# Editing an antibody against a bacterial glyoxalase-family protein

The target is a bacterial protein of the glyoxalase/bleomycin resistance/extradiol dioxygenase family.

Target sequence: MKLRPYLTYQGSCEAAIDLYKKAFNAELLTISRFEDLQNAELPDFMQRQILQATLRIGETVIRMCDCFGELNDPESERLSIAVECSTAEVEHAFAVLAEYGRVGIPLQKTGFSPCHGVVFDQFGVMWNFIASE

Starting antibody Fv: VH: DVQLQESGPSLVKPSQTLSLTCSVTGDSVASGSWSWIRKFPGNRLEYMGYVILEDLTRYNPSLKSRISITRDTSKNQYYLDLNSVTTEDTATYYCANLDGEYWGQGTLVTVSA VL: DIVLTQSPATLSVTPGNSVSLSCRASQSVVDWLHWYQQKSHESPRLLIKYVSESVSGIPSRFSGSGSGTDFTLSINSVETEDFGMYFCQQLTQFPFTFGGGTKLEIK

Predicted complex (target, then binder):
């Protein structure tokens, strides 16, 4: 049994993949689009949306997709993705995600980490950075 | 050959609801993706929202709960309702498919006392 | 919202010359960008989809290029029927915002 984060975007999944490549040096493993279903009745806009993608970030794989309707609670704090890496990696990724995102907790030293911070990226995903070194 | 045509009032009083109809020919409103877009004086375009699939909708946050986009498959029409209008809602209103391939001719709606 | 900034606001050109219109996004839109033409008293007309993809019935003198945040619509050998307004639209992040437009007019 494995647990993987599965992130849903409202048509911006491809832009999120590019952002995470920049923030985390992520590797795109698989990508499929709604056009792969070969349903000619789907609008061209839908055909090009991401049906499913997988992205490697360090030792973790995440899953990503687009949806066509409204998401409820786009910036929920109930669930976040914890990122455990070096201080240098935290500082870089935090800065990239914060450019068009919203800072929840500024990067700071704590009793449990030399560099800890929280950011919501431009798509509403909550990232909890915890430097291990 | 897909064609879209807006219809509705050209003058609406402040605080009333603006209601527009888009009539679609050459395609089924049930299976497409359908949007409303408006153009303000001064050539500023605003994407208002869309309806797609099984009546999934998305609305521009700037319009919040004032907007509703619905459709009637038996008449092959879809609709815009914009509540509590002000003079700032004066614009030319267009219906269009989401992909932007087909547009109605546009209808000017003036909000004035 | 993603802001699209079009420049120049007005472009005067003699028919037969070539022009380029700029659209810049406040953040990356990848390749989810369309171009429209709108003449006086007409509805918008889709010219180019997804940065550079041709649209059926549009003259080949219209072409698009760019990626990320910087996009260009090129018109080779402008004809008198090409004068009017040009808008870009992004489809990466809802609401699907439009640029402020470029007016193409006769010199």
């Amino acid at each position: 049994m494995k647990l993987r984060p599965y992130l849903t975007y409202q048509g911006s999944c491809e832009a999120a993949i590019d952002l995470y490549k920049k923030a985390f040096n992520a590797e795109l493993l698989t990508i499929s689009r709604f056009e792969d279903l070969q349903n000619a009745e789907l609008p061209d806009f839908m055909q090009r949306q991401i049906l499913q993608a997988t992205l490697r970030i360090g030792e973790t794989v995440i899953r990503m997709c687009d949806c066509f309707g409204e998401l409820n609670d786009p910036e929920s704090e109930r669930l976040s993705i914890a990122v455990e890496c070096s201080t240098a990696e935290v500082e870089h990724a935090f800065a990239v995600l914060a450019e068009y995102g919203r800072v929840g907790i500024p990067l700071q030293k704590t009793g449990f980490s030399p560099c800890h911070g929280v950011v919501f990226d431009q798509f509403g995903v909550m990232w909890n950075f915890i430097a291990s070194e | 050959d897909v064609q879209l045509q807006e219809s509705g009032p050209s003058l609406v009083k402040p605080s009333q609801t603006l209601s527009l109809t888009c009539s679609v020919t050459g395609d089924s409103v049930a299976s497409g993706s359908w949007s409303w877009i408006r153009k303000f004086p001064g050539n500023r375009l605003e994407y208002m929202g869309y309806v797609i699939l099984e009546d999934l909708t998305r609305y521009n946050p700037s319009l919040k709960s004032r907007i509703s986009i619905t459709r009637d498959t038996s008449k092959n029409q879809y609709y815009l309702d914009l509540n509590s209008v002000t003079t700032e809602d004066t614009a030319t209103y267009y219906c269009a498919n989401l992909d932007g391939e087909y547009w109605g001719q546009g209808t000017l709606v003036t909000v004035s006392a | 919202d993603i802001v699209l900034t079009q420049s120049p606001a007005t472009l005067s050109v003699t028919p037969g010359n070539s022009v380029s219109l700029s659209c810049r996004a406040s953040q990356s839109v990848v390749d989810w960008l369309h171009w429209y033409q709108q003449k006086s008293h007409e509805s918008p007309r889709l010219l180019i989809k997804y940065v550079s993809e041709s649209v059926s019935g549009i003259p080949s003198r219209f072409s698009g290029s760019g990626s990320g945040t910087d996009f260009t619509l090129s018109i080779n050998s402008v004809e008198t029927e090409d004068f009017g307004m040009y808008f870009c639209q992004q489809l990466t992040q809802f609401p699907f915002t439009f640029g402020g437009g470029t007016k193409l007019e006769i010199k």

The site includes helical residues Glu14, Ala15, Asp44, Phe45, Met46 and Arg48, with loops carrying Gln10, Pro43, Phe68 and Glu70. Numbering runs sequentially along each chain. Antibody residues are marked heavy or light, and unmarked residues belong to the target.

All structures and binding outcomes here are computed, not measured. The starting antibody is our first working design.

## Heavy I52V and light T92N/F96L

Would these edits improve our hit against the target? Yes, an improvement is predicted, and they become part of the working design.

Heavy Val52 in CDR-H2 rests against Met46, as isoleucine did. In CDR-L3, light Asn92 only grazes Gly11, Ser12 and Ala15, where threonine packed against Ser12, and light Leu96 nearly loses Phe45. Heavy Leu56 gains Phe68, but the contacts do not clearly explain the benefit.

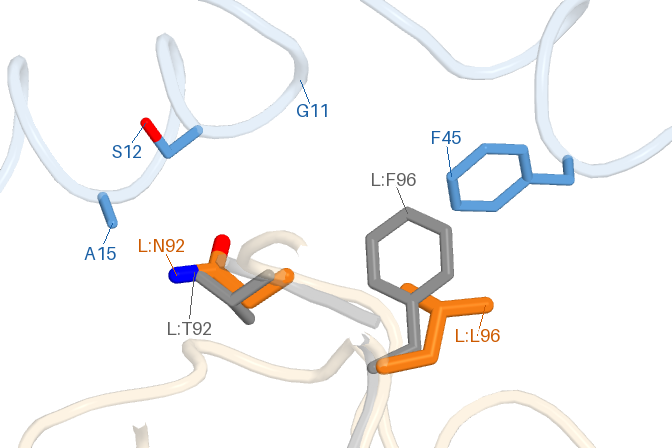
Light T92N/F96L beside Gly11, Ser12, Ala15 and Phe45, with old side chains gray, new ones orange and target residues blue. In every panel, a dashed line is a polar contact in that particular model; the text counts only contacts that most of the models share.

## Heavy Y59H and light D31Y/W32Y

Does binding get worse or better here? Worse, the prediction says, so the working design stays.

In CDR-L1, light Tyr31 replaces a like-charge encounter with Glu14 by hydrogen bonds to Glu14 and Arg33. Light Tyr32 still bonds to Glu14 but gives up tryptophan's packing against Phe45, Arg48 and Gln49, a loss that may outweigh the new bonds. Heavy position 59 skims Glu70 either way, while heavy Arg58 loses its salt bridge there.

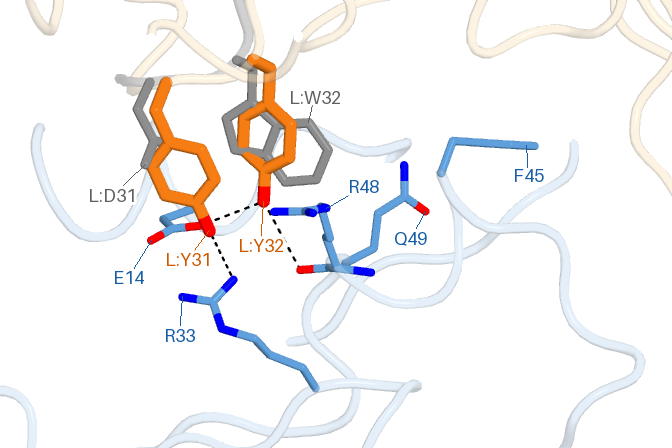
Light D31Y/W32Y with Glu14, Arg33, Phe45, Arg48 and Gln49.

## Heavy L53Y/L56Y/L98Y

We need a binder at least as good as the working design. Do three tyrosines clear that bar? No, they are predicted to fall far short.

Heavy Tyr53 trades Phe68 for Glu41, heavy Tyr56 loses Gly69, and heavy Tyr98 stays against Phe45. Next door in CDR-H3, heavy Asp99 loses its hydrogen bonds to the backbone of Asp44 and Phe45. The added bulk may push that loop out of position.

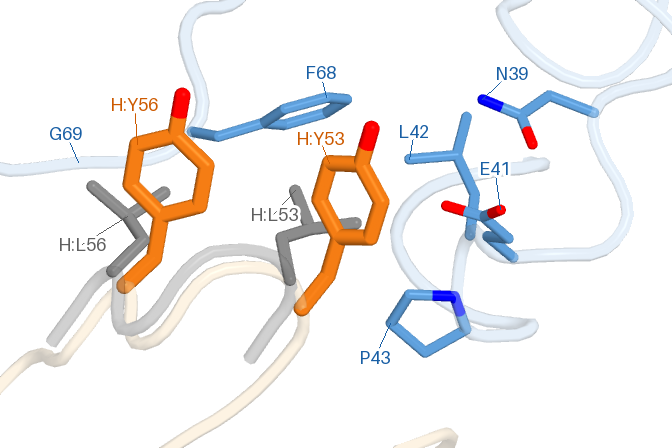
Heavy L53Y/L56Y with Glu41, Leu42, Phe68 and Gly69.

## Heavy L56I/R58N

Would swapping in this pair help? No, it is a lateral change in predicted binding, and we leave it aside.

Heavy Ile56 keeps Phe68 but loses Gly69. Heavy Asn58 hydrogen-bonds to Gln10 and touches Glu70 without arginine's salt bridge. That bridge seems dispensable, perhaps because water competes well for surface charges.

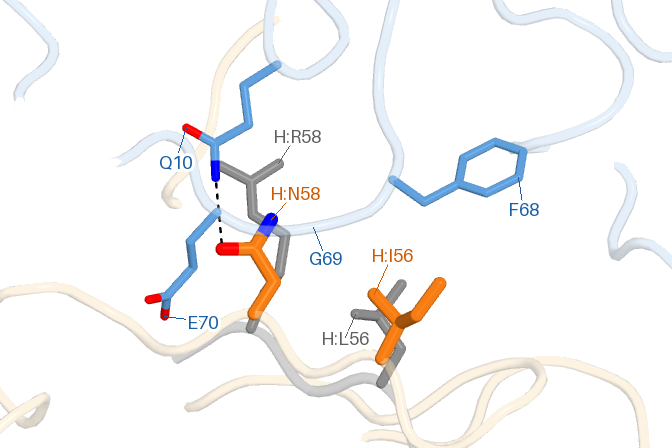
Heavy L56I/R58N with Gln10, Phe68, Gly69 and Glu70.

## Heavy S33L/L53Q/L56F

Which way does binding move with this trio? Toward much worse, by prediction.

Heavy Leu33 in CDR-H1 extends beyond serine's Pro43 contact to Phe45 and Met46. Heavy Gln53 and heavy Phe56, however, abandon the leucines' contacts with Leu42, Phe68 and Gly69. Either crowding near Phe45 or lost hydrophobic packing could be responsible.

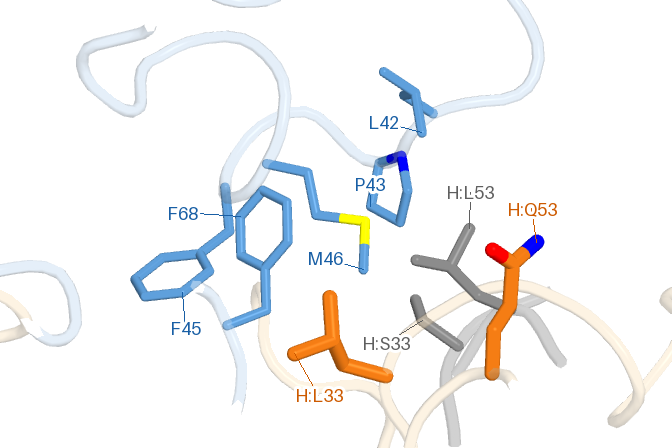
Heavy S33L/L53Q with Leu42, Pro43, Phe45, Met46 and Phe68.

## Heavy V52S/D99V

Does this design at least equal the working design? No, it is predicted to fall far below, with no reliable bound arrangement.

We can reason only from what is removed. Heavy Val52 covered Met46, and serine offers less nonpolar surface. Heavy Asp99 bonded to the backbone of Asp44 and Phe45, which a valine side chain cannot do.

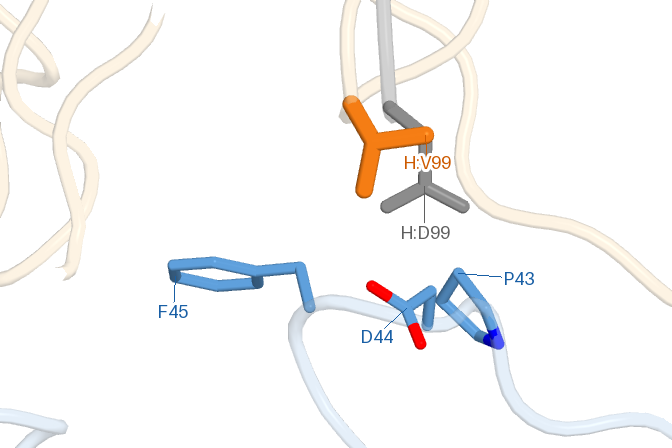
Heavy D99V laid onto the earlier design's pose, with Pro43, Asp44 and Phe45.

## Light Y50L/E53Y/L96F

Would we gain by adopting these edits? No, a large setback is predicted.

Light Phe96 restores packing against Phe45. In CDR-L2, though, light Leu50 keeps Arg48 but lacks tyrosine's hydrogen bond to Asp44, and light Tyr53 forfeits the salt bridge to Arg48. Light Trp32 also loses its Glu14 bond, and heavy Leu56 leaves Phe68 and Gly69. The lost polar pairings plausibly contribute.

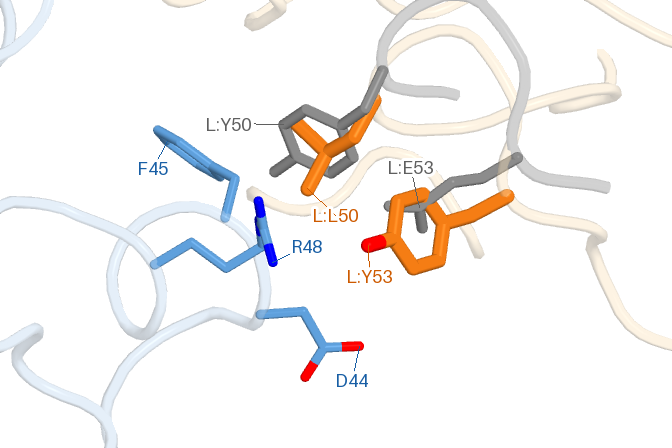
Light Y50L/E53Y with Asp44, Phe45 and Arg48.

## Heavy L56F/R58N and light V30A

Is binding better or worse with these? Most likely worse, as modelled.

Heavy Phe56 only brushes Phe68 and Gly69, heavy Asn58 holds Gln10 but not Glu70, and light Ala30 loses valine's packing against Glu14 and Ala15. Since heavy R58N was tolerated earlier, suspicion falls on the other two edits.

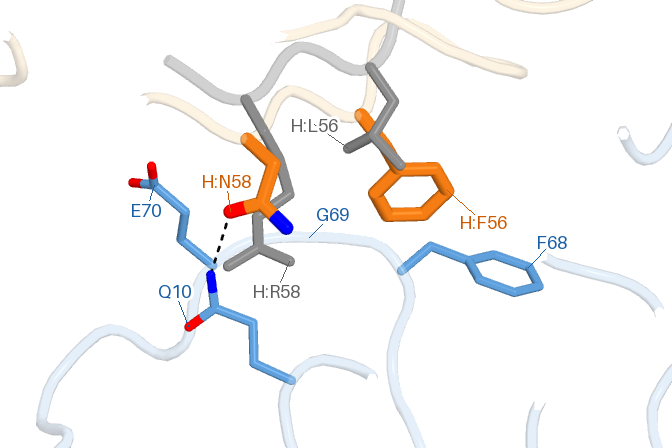
Heavy L56F/R58N with Gln10, Phe68, Gly69 and Glu70.

## Light D31T/L96F

Can this pair meet the working design's standard? Yes, it is predicted to surpass it, and we carry both edits forward.

Light Thr31 makes no lasting contact, but it removes a negative charge from beside Glu14. Light Phe96, the original residue, packs against Phe45 where leucine hardly reached. Less repulsion and fuller aromatic packing both make sense, though we cannot divide the credit.

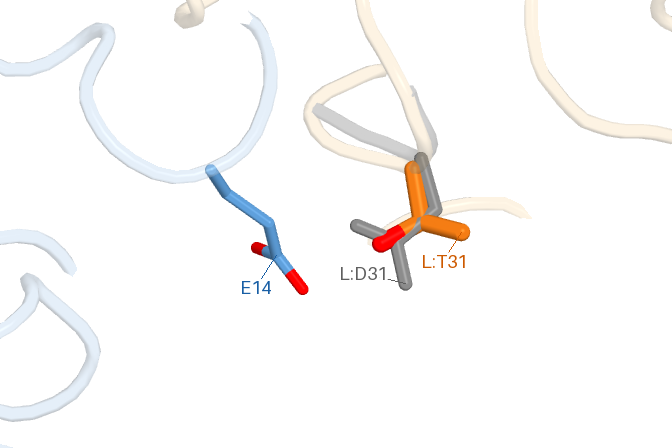
Light D31T beside Glu14.

## Heavy S31K/S33A/L53F

Would this variant be an upgrade? No, predicted binding is about level, so the working design stands.

Heavy Lys31 lies against Glu41, which serine only grazed, while heavy Ala33 loosens the Pro43 contact. Heavy Phe53 adds Phe68 to its Leu42 contact, but heavy Leu56 loses Phe68 and Gly69. Gains and losses may simply cancel.

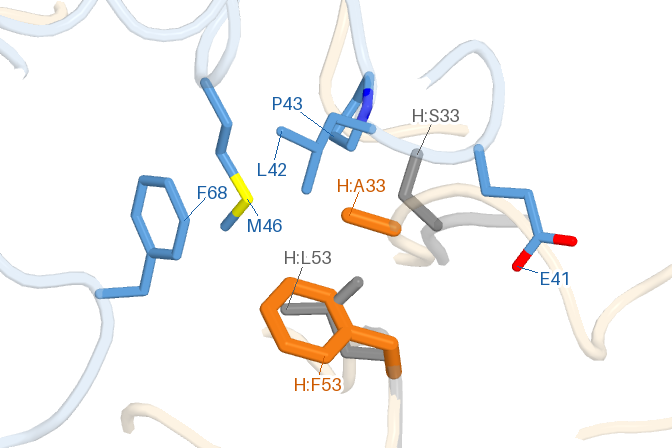
Heavy S33A/L53F with Glu41, Leu42, Pro43, Met46 and Phe68.

## Heavy S31K/S33A/G100S

What happens to binding with this combination? It is expected to get better, and this becomes the working design.

Again heavy Lys31 meets Glu41 and heavy Ala33 eases off Pro43. Heavy Ser100, like the glycine before it, has no steady target contact. Serine might stiffen CDR-H3, but the contacts do not explain the gain, and this design also differs from the last in keeping heavy Leu53.

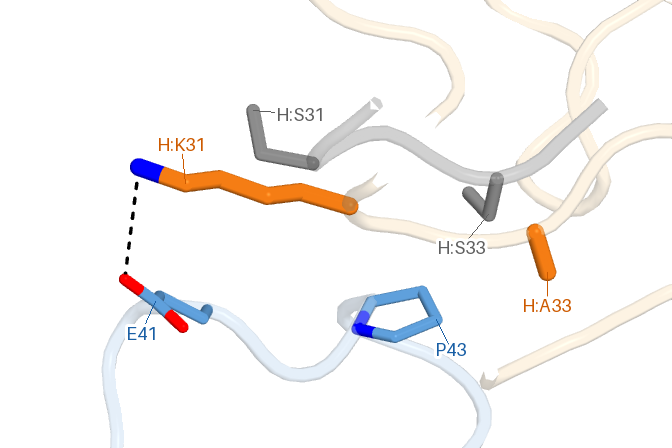
Heavy S31K/S33A with Glu41 and Pro43.

## Heavy Y50K and light Y50R/F96L

Does this design clear the bar? No, it misses widely in the prediction, and no dependable pose emerges.

Heavy Tyr50 lay against Met46, light Tyr50 against Arg48, and light Phe96 against Phe45. Light F96L appeared in an earlier improvement, so the new charges are likelier causes: lysine suits methionine poorly, and arginine could repel Arg48.

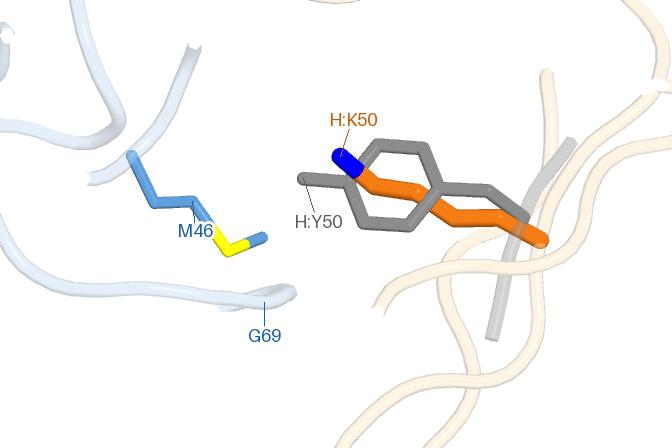
Heavy Y50K laid onto the earlier design's pose, with Met46 and Gly69.

## Heavy K31S and light N92S

Would trading the working design for this one pay off? No, the predicted move is sideways, and we keep what we have.

Heavy Ser31 gives up Glu41, and light Ser92 skims Gly11, Ser12 and Ala15 just as asparagine did. Heavy Lys31 therefore looks inessential, although new contacts, including a salt bridge from light Lys49 to Asp44, may compensate.

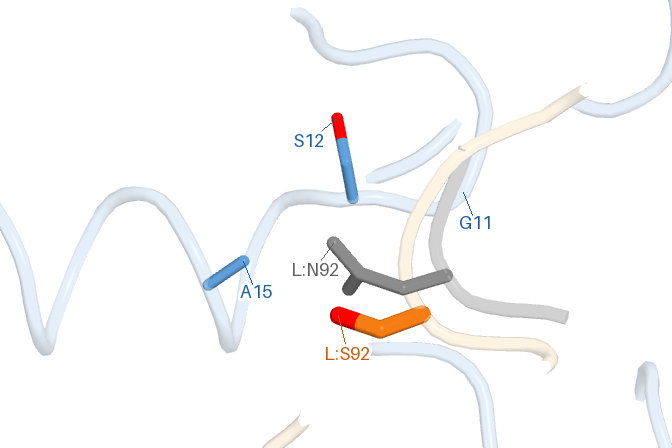
Light N92S with Gly11, Ser12 and Ala15.

## Heavy D99N and light Y50N/N92D

Do these edits strengthen or weaken binding? They are predicted to weaken it greatly.

Heavy Asn99 removes a like charge near Asp44 and keeps that backbone bond, but loses the one to Phe45. Light Asn50 loses the ring's packing against Arg48. Light Asp92 leaves Gly11, Ser12 and Ala15, and light Ser26 and light Gln27 release Tyr100. Any charge relief seems too small to cover these losses.

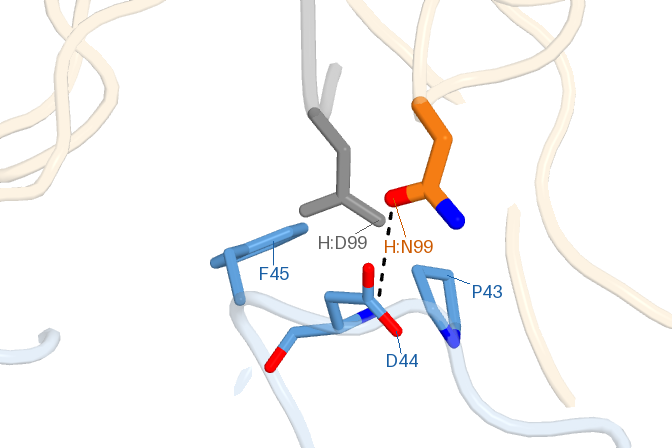
Heavy D99N with Pro43, Asp44 and Phe45.

## Heavy T57S/L98P and light L91R

Is this variant at least as good as ours? No, its predicted binding falls well short.

Heavy Leu98 and light Leu91 both packed against Phe45, and their replacements scarcely reach it. Proline is short and constrains the loop, while arginine brings charge to a nonpolar patch. Heavy Ser57 also loses threonine's main-chain hydrogen bond with Glu70. Uncovering Phe45 is a plausible cause.

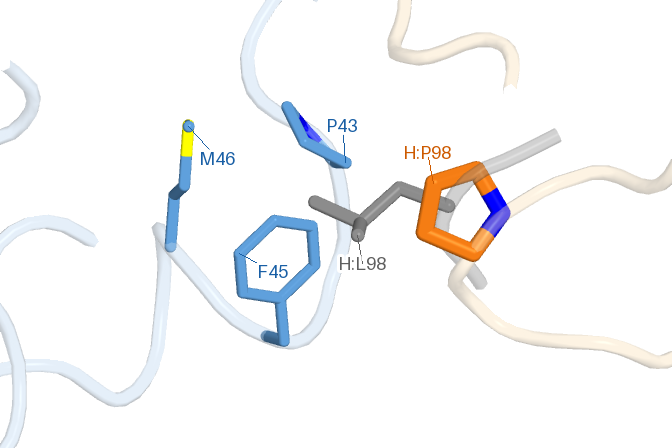
Heavy L98P with Pro43, Phe45 and Met46.

## Light V30I/N92G

Would these edits improve our hit? No, they are predicted to leave it much the same, and we pass on them.

Light Ile30 covers Glu14 and Ala15 as valine did. Light Gly92 still grazes Gly11 and Ser12, suggesting that asparagine's side chain adds little.

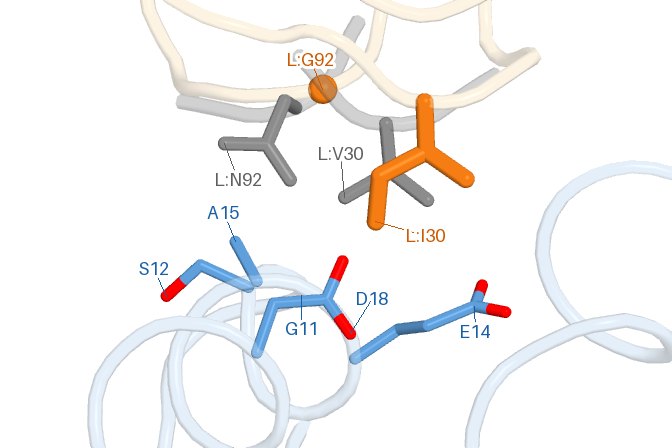
Light V30I/N92G with Gly11, Ser12, Glu14, Ala15 and Asp18.

## Heavy V52I/D99L

Does this pair bind better or worse? Far worse, by prediction, with no trustworthy pose.

Heavy Ile52 is the starting residue, which sat against Met46 as valine does, so heavy D99L is the stronger suspect. Leucine cannot supply aspartate's hydrogen bonds to the backbone of Asp44 and Phe45.

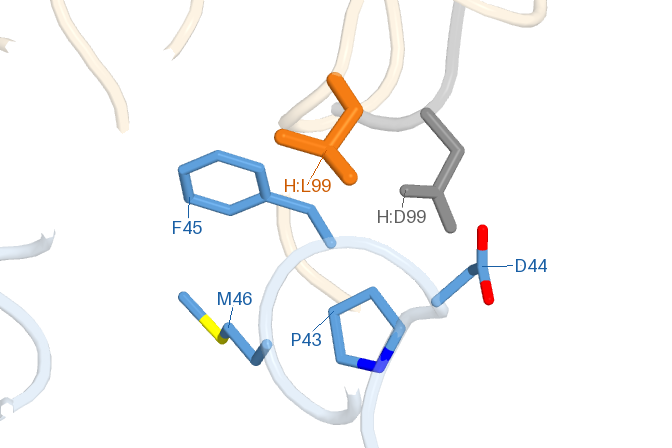
Heavy D99L laid onto the earlier design's pose, with Pro43, Asp44, Phe45 and Met46.

## What this target wants

The best design carries heavy S31K/S33A/I52V/G100S and light D31T/T92N. It is predicted to bind far better than the start, with a confidently modelled interface.

Final sequences: VH: DVQLQESGPSLVKPSQTLSLTCSVTGDSVAKGAWSWIRKFPGNRLEYMGYVVLEDLTRYNPSLKSRISITRDTSKNQYYLDLNSVTTEDTATYYCANLDSEYWGQGTLVTVSA VL: DIVLTQSPATLSVTPGNSVSLSCRASQSVVTWLHWYQQKSHESPRLLIKYVSESVSGIPSRFSGSGSGTDFTLSINSVETEDFGMYFCQQLNQFPFTFGGGTKLEIK

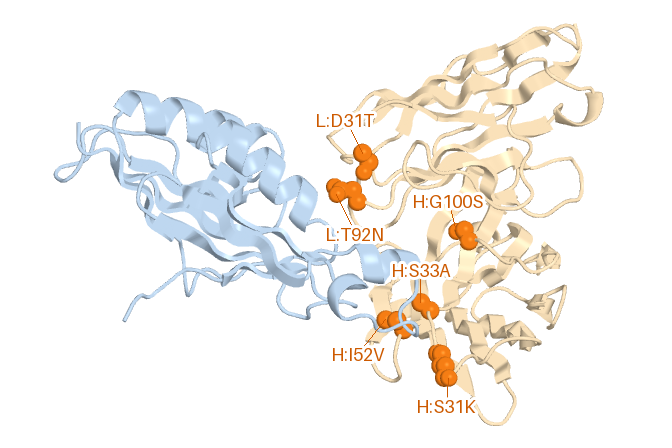
The final complex, with the target pale blue, the antibody pale orange and side chains that differ from the start as orange spheres.

The predictions favor a hydrophobic enclosure around Phe45, made by heavy Leu98 and light Trp32, Leu91 and Phe96, with heavy Tyr50 and Val52 covering Met46. They favor aspartate at heavy position 99, apparently because its bonds to the backbone of Asp44 and Phe45 outweigh the nearby like charge. Arg48 is best served by the ring of light Tyr50 and the negative charge of light Glu53.

Near Glu14 and Ala15, they favor valine or isoleucine at light position 30 and a neutral threonine at light position 31. There is more freedom at heavy positions 31 and 58, and among small uncharged residues at light position 92.

The changes to avoid, on these predictions, are replacing heavy Asp99 or light Tyr50, putting positive charge against Phe45, Met46 or Arg48, and placing aromatic bulk at heavy position 56 or 98. Every edit was tested alongside others, so each single-position preference remains an inference.